Student: The target is the large ribosomal RNA subunit accumulation protein YceD, from Alcaligenaceae: MSNPVMDEHQNDGGSDGGNRRDGTGPGINPSSMDVFEFMRLGRLAQGRVGLGRFLRLMQDLPEQPAGEQGEVSWEAQGERGARGEQLLRLRIQAAPRVTCQRCLGAFAWPVDAEVLLQPVLNEAELDQDLPQEEEDVDADLPERVLGSRRFDLLAQIEDELILSIPYVPRHPVCPDGRGGDDAEDAPAPKRPSPFGVLAQLQRKDPADE

The starting design is a 74-residue minibinder: NRALIREYLRLLIRLLREYRADPDLSEAQAREAAAATLRKINAGRPPEYGRLSDAEIDALVDGFFRRYWEEFPR

A model of the two together, with the target as the first chain:
Amino acid sequence: MSNPVMDEHQNDGGSDGGNRRDGTGPGINPSSMDVFEFMRLGRLAQGRVGLGRFLRLMQDLPEQPAGEQGEVSWEAQGERGARGEQLLRLRIQAAPRVTCQRCLGAFAWPVDAEVLLQPVLNEAELDQDLPQEEEDVDADLPERVLGSRRFDLLAQIEDELILSIPYVPRHPVCPDGRGGDDAEDAPAPKRPSPFGVLAQLQRKDPADE
Amino acid sequence: NRALIREYLRLLIRLLREYRADPDLSEAQAREAAAATLRKINAGRPPEYGRLSDAEIDALVDGFFRRYWEEFPR
């Protein structure tokens, strides 16, 4: 009875999971979703969410702008791996404002990250035989996480945002002209700051072949 | 809990590369930053994961950075 397939009719229109306040639009509830069904059906969902919803992230961040500048865009897609395993690909785009630890001024830190997850049914699958010391292994290797029918995708998004923001953010050159050389008489510090390089690395580019 | 430890080691490699490349960070500062970051990540895990304690996180970070800090390029 009723319209049980209400959110299924919108698989092509699931581009905005309706993250206004309440998931009244087509799509999923990213804070509580059946991740196994999502992957099994090969679904695609997208949405936007205010940075202020991420309480762990916000502990160390200044107030974020209202509107789109203070939002995170996310996209989740169920897919199959090379061995047929069910995977969840998650792309995250945001520009959270951070506080420069040199001048205390706020500035935007761009994030564009992609995470490949493998939600599993139980802790035994979480501990399945993994290569030891395989830090040089394929960067596309999925991260196993414990899945559920009430999976919190927003918590996963928050983790990647936490990892993508430097712990000690600094402007390359502060608006007051300080920066780069740190008051030691270091030689010319005019090169771009590491923050730009870190943003590039955060794209999870599989650069090793 | 080998899978959880391996996940955290992959995160530590990512953080160490980032911090090693920053000329303004000492090893001690980078270690404290990594520990704080990993504690935030760990606190968001569902309890079913068998979370590490803060002390276990600190020990993992300390051992990893002491062993590998000089092995990564600036």

What is the site like?

Tutor: Every structure and binding outcome here comes from computation rather than experiment. The target offers acidic residues, including Asp60, Glu143, Asp159 and Glu160, alongside hydrophobic Ile162 and Leu163 and a loop carrying Tyr167 and Arg170. The binder meets them with its first two helices and adjoining loops.

Student: The starting design is our running best. Should lysine 40 to alanine with isoleucine 41 to leucine bind worse?

Tutor: Yes, it is predicted to bind far worse. The binder's Lys40, in helix 2, forms a salt bridge with target Asp60, while its Ile41 rests against target Asp159, Ile162 and Leu163. The variant cannot be placed reliably, and this round cannot separate the edits. Neither is kept.

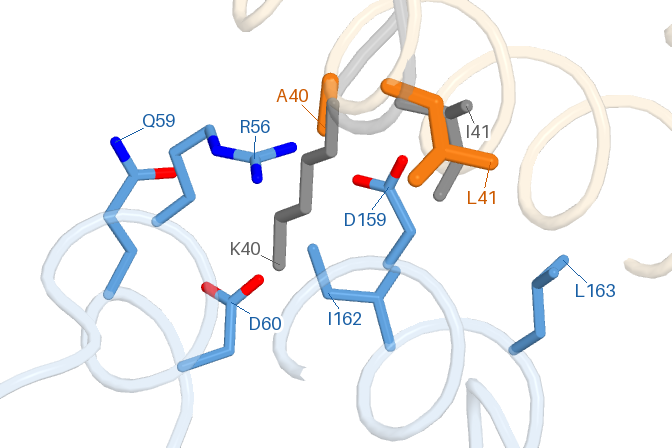
Lysine 40 to alanine and isoleucine 41 to leucine are overlaid on the earlier pose near target Asp60, Ile162 and Leu163, with old side chains gray, new ones orange and target residues blue. These views use one predicted model apiece and draw its polar contacts as dashes; some don't hold up in repeat predictions, and the text doesn't count them.

Student: Is glutamate 7 to arginine with arginine 10 to tyrosine an improvement?

Tutor: Yes, a predicted improvement, and both edits carry forward. In binder helix 1, Glu7 sits near the like-charged target Glu143, whereas Arg7 forms salt bridges with target Glu143 and Asp159. Binder Arg10 only grazes target Leu130, while Tyr10 lies against target Val137 and Glu143. Turning repulsion into attraction plausibly helps, though the edits come together and the binder also shifts.

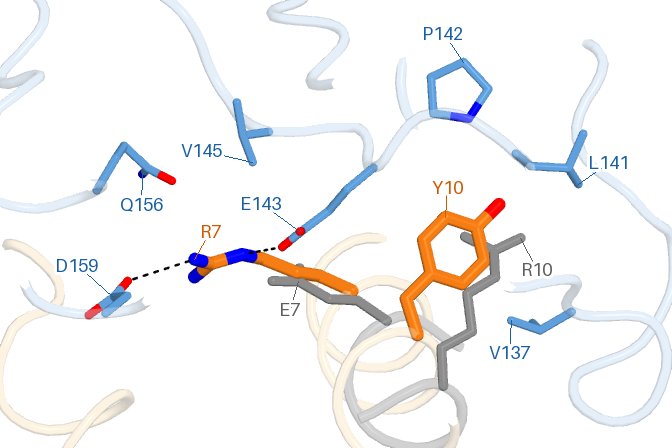
Glutamate 7 to arginine and arginine 10 to tyrosine appear with target Val137, Glu143 and Asp159.

Student: Should I expect leucine 16 to methionine to leave binding intact, or change it?

Tutor: Expect a change for the better, making this the running best. Neither side chain at this helix 1 position keeps contact with the target. The binder moves, its Arg14 gaining a salt bridge to target Glu143 and its Glu32 meeting target Tyr167. The benefit may therefore be indirect.

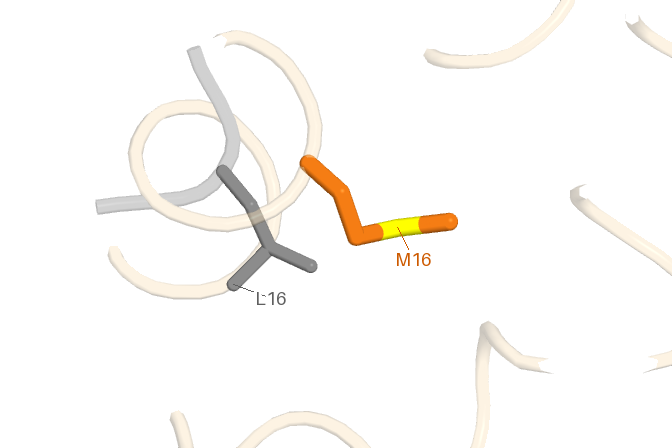
Leucine 16 to methionine is shown with no target residue near enough to draw.

Student: Briefly: arginine 14 to lysine with glutamate 32 to phenylalanine, and binding?

Tutor: The pair impairs predicted binding and is dropped. Binder Arg14 bridges target Glu143 and Glu160, but Lys14 makes no lasting contact. Binder position 32 touches target Tyr167 either way. Arginine's longer reach and broad charged tip may matter beyond charge alone, although that edit is not isolated.

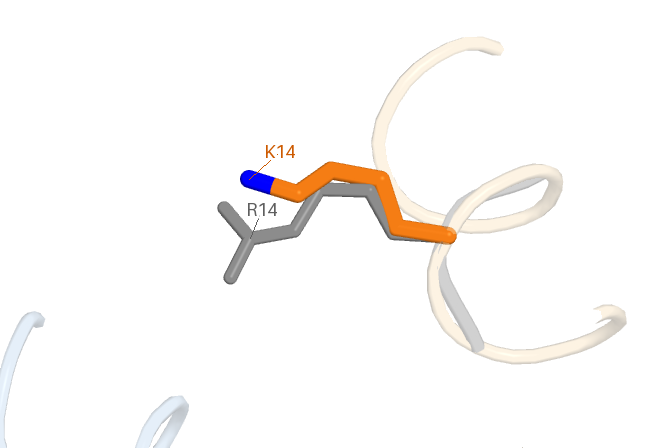
Arginine 14 to lysine is shown with the old binder overlaid on the new pose and no target residue within drawing range.

Student: What's the binding verdict on tyrosine 10 to histidine with isoleucine 41 to lysine?

Tutor: Unfavorable: far weaker predicted binding, so the running best stands. Before the edits, binder Tyr10 touches target Glu143, and binder Ile41 touches target Asp159 and Leu163. The variant has no dependable pose to compare. A charge beside the target's hydrophobic Leu163 could be costly, but either edit might be responsible.

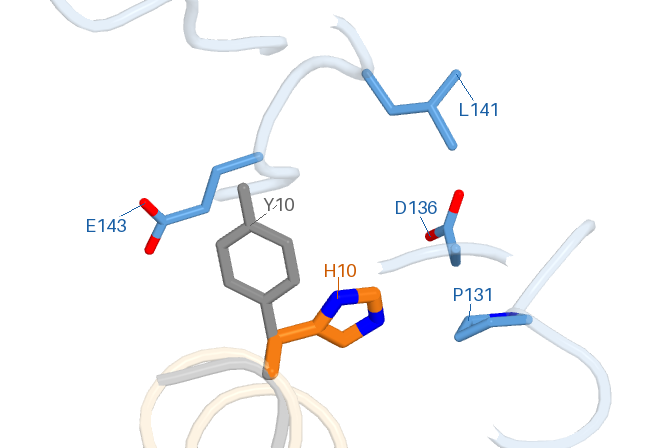
Tyrosine 10 to histidine is overlaid on the earlier pose near target Leu141 and Glu143.

Student: Should arginine 7 to glutamate bind worse than the running best?

Tutor: Yes, far worse in the prediction, so Arg7 stays. Its salt bridges to target Glu143 and Asp159 disappear, and Glu7 finds no stable partner. This reversal isolates binder position 7 and suggests that the acidic patch favors a positive charge opposite it.

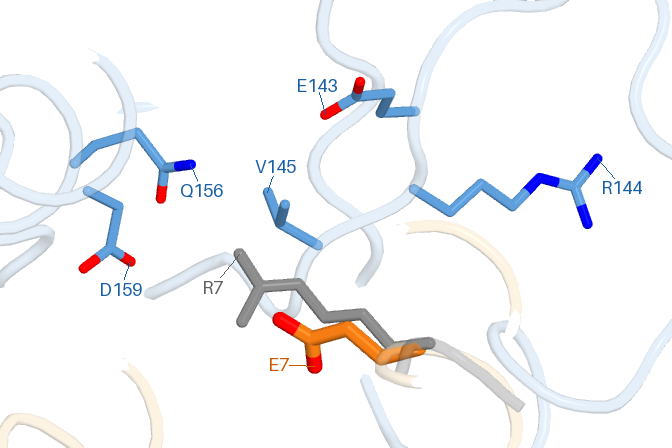
Arginine 7 to glutamate appears with target Glu143, Arg144 and Asp159.

Student: Is lysine 40 to serine an improvement?

Tutor: No, it's a large predicted step backward, and Lys40 stays. Binder Ser40 retains the backbone hydrogen bond to target Arg56, but loses the salt bridge to target Asp60 and the contact with target Ile162. Serine probably falls short because lysine supplies both a charged tip and a long hydrocarbon stem.

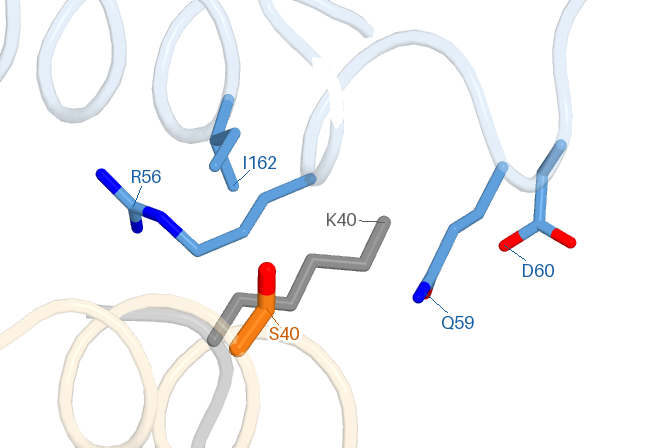
Lysine 40 to serine appears with target Arg56, Asp60 and Ile162.

Student: Should I expect arginine 14 to asparagine with glutamate 32 to methionine to change binding?

Tutor: Yes, expect a change for the worse, so neither is kept. Binder Asn14 loses the salt bridges to target Glu143 and Glu160, and binder Met32 loses touch with target Tyr167. The shifted binder brings its Tyr10 against target Phe195 and Leu198, apparently without making up for the losses.

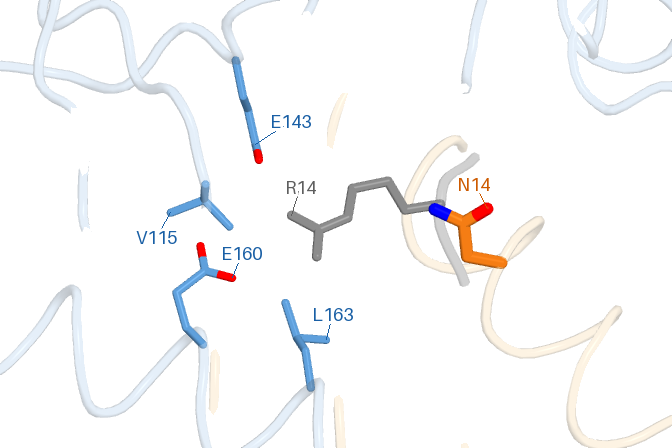
Arginine 14 to asparagine appears with target Glu143, Glu160 and Leu163.

Student: Briefly: isoleucine 41 to leucine alone, and binding?

Tutor: It greatly impairs predicted binding, so Ile41 stays. Binder Leu41 still touches target Asp159 and Leu163, and even adds target Ile162 and a backbone hydrogen bond to target Arg56. Those contacts don't explain the loss. The binder does shift, its Glu32 leaving target Tyr167, so isoleucine's branching may help seat the helix.

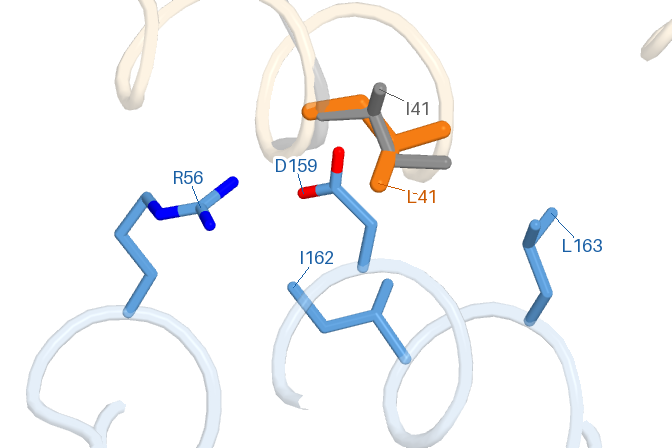
Isoleucine 41 to leucine appears with target Arg56, Asp159, Ile162 and Leu163.

Student: What's the verdict on arginine 6 to valine with lysine 40 to tyrosine?

Tutor: Unfavorable: much weaker computed binding, and both are discarded. Binder position 6 trades target Leu130 for Leu126. Binder Tyr40 reaches target Arg56, Gln59, Ile162 and Pro194, but forms no salt bridge with Asp60. Broader contact may be a poor substitute for that charge pair, though the valine could also contribute.

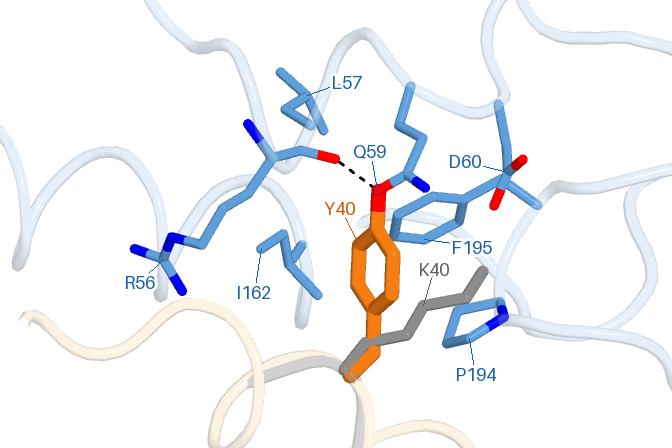
Lysine 40 to tyrosine is shown near target Arg56, Gln59, Asp60 and Pro194, with the old binder overlaid on the new pose.

Student: Should alanine 36 to serine with lysine 40 to alanine bind worse?

Tutor: Yes, it is modelled as far worse, leaving the running best unchanged. Binder position 36 rests on target Tyr167 either way. Binder Ala40 keeps the backbone bond to target Arg56 but loses target Asp60 and Ile162. That echoes serine at position 40, so losing lysine may be explanation enough.

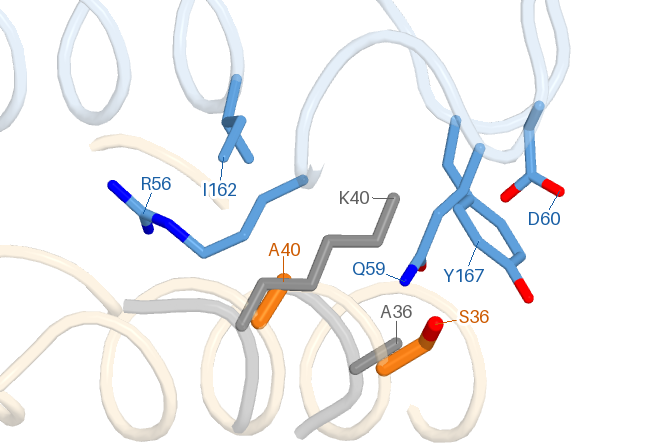
Alanine 36 to serine and lysine 40 to alanine appear with target Asp60, Ile162 and Tyr167.

Student: Is isoleucine 13 to glutamine with arginine 14 to proline an improvement?

Tutor: No, it's a predicted step backward, and neither carries forward. Binder position 13 moves from target Glu134 and Val137 to Val197, Leu198 and Leu201. Binder Pro14 gives up arginine's salt bridges and merely brushes target Pro192. Proline can also distort a helix, but the lost bridges are common to every replacement of Arg14.

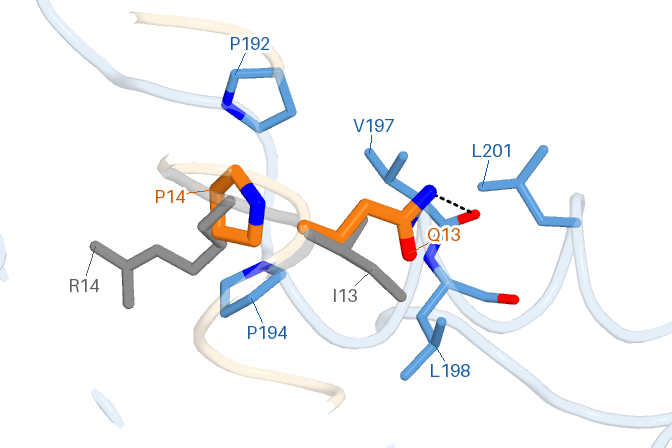
Isoleucine 13 to glutamine and arginine 14 to proline are shown near target Pro192, Val197 and Leu198, with the old binder overlaid on the new pose.

Student: Should arginine 17 to alanine with glutamine 29 to glutamate leave binding intact, or change it?

Tutor: It changes predicted binding for the better and becomes the running best. Binder Arg17 only skims target Val137, Asp138 and Ala139, whereas Ala17 settles against target Pro194. Binder Gln29 has no regular partner, but Glu29 forms a salt bridge with target Arg170. As the binder shifts, its Tyr10 gains target Phe195 and its Ile13 gains target Leu130 and Pro194. The closer hydrophobic fit, the new charge pair or both could help.

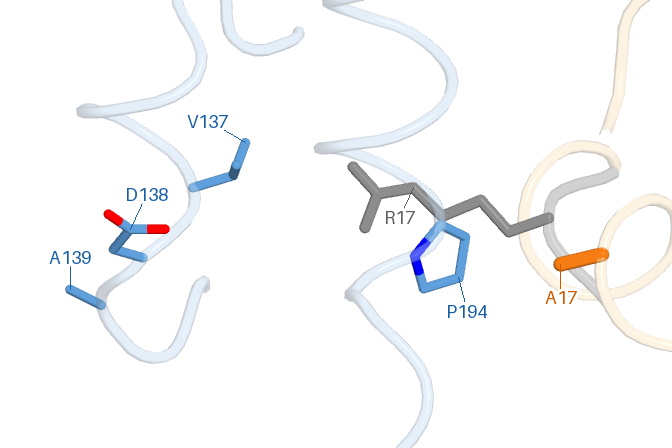
Arginine 17 to alanine appears with target Val137, Asp138, Ala139 and Pro194.

Student: Briefly: isoleucine 13 to leucine, and binding?

Tutor: No real predicted effect, so Ile13 stays. It touches target Leu130, Pro194, Phe195 and Leu198, while binder Leu13 keeps only the last. The contacts don't explain this tolerance, which contrasts with the same swap at binder position 41.

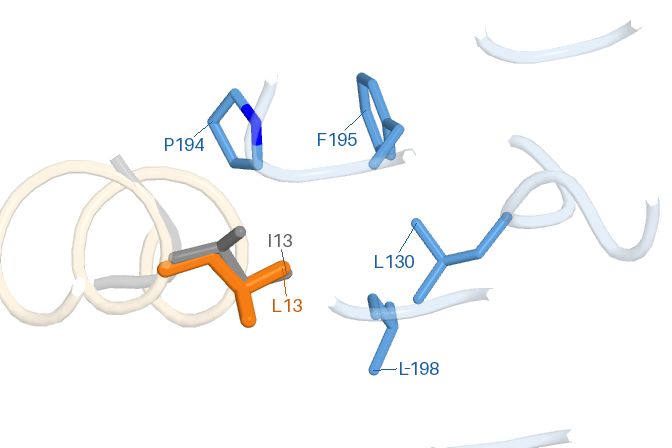
Isoleucine 13 to leucine appears with target Leu130, Pro194, Phe195 and Leu198.

Student: What's the verdict on alanine 36 to glutamate with phenylalanine 64 to methionine?

Tutor: Unfavorable: far weaker predicted binding, so both are dropped. Binder Glu36 stays against target Tyr167 and adds a hydrogen bond to it. In binder helix 3, Phe64 has no consistent target contact, and Met64 scarcely reaches target Val197. Meanwhile, binder Ile13 loses target Leu130 and Phe195, and binder Ala17 loses target Pro194. Crowding at position 36 or altered internal packing at 64 might be responsible.

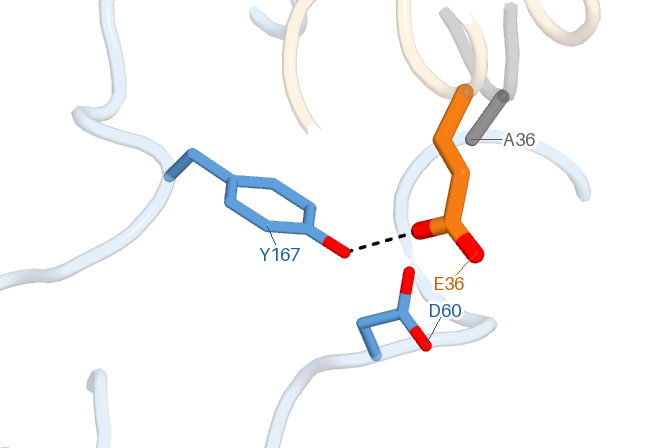
Alanine 36 to glutamate appears with target Asp60 and Tyr167.

Student: Which design is best overall?

Tutor: The one from round 13: NRALIRRYLYLLIRLMAEYRADPDLSEAEAREAAAATLRKINAGRPPEYGRLSDAEIDALVDGFFRRYWEEFPR

It carries Arg7, Tyr10, Met16, Ala17 and Glu29, and is predicted to bind far better than the start, with a confidently modelled interface.

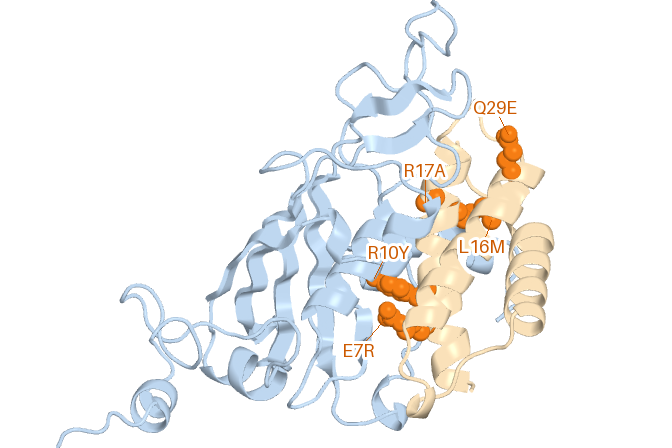
The final complex shows the target in pale blue and the binder in pale orange, with side chains that differ from the start as orange spheres.

Student: So what does this target want from a binder?

Tutor: The predictions favor long, positive side chains facing its acids: binder Arg7 at target Glu143, binder Lys40 at target Asp60 and, judging only from paired edits, binder Arg14 at target Glu143 and Glu160. They favor isoleucine at binder position 41, against target Ile162 and Leu163, and methionine at binder position 16, apparently indirectly.

Binder Tyr10, Ile13, Ala17, Tyr68 and Phe72 cover the target's hydrophobic stretch from Pro194 to Leu201. Small binder residues Ala33 and Ala36 meet target Tyr167, and binder Glu29 pairs with target Arg170, though their individual contributions are unresolved.

In the binder, the predictions argue against a negative charge at position 7, replacing Lys40 or Arg14, and even the mild swap to leucine at 41. Extra contacts alone are no assurance of better predicted binding.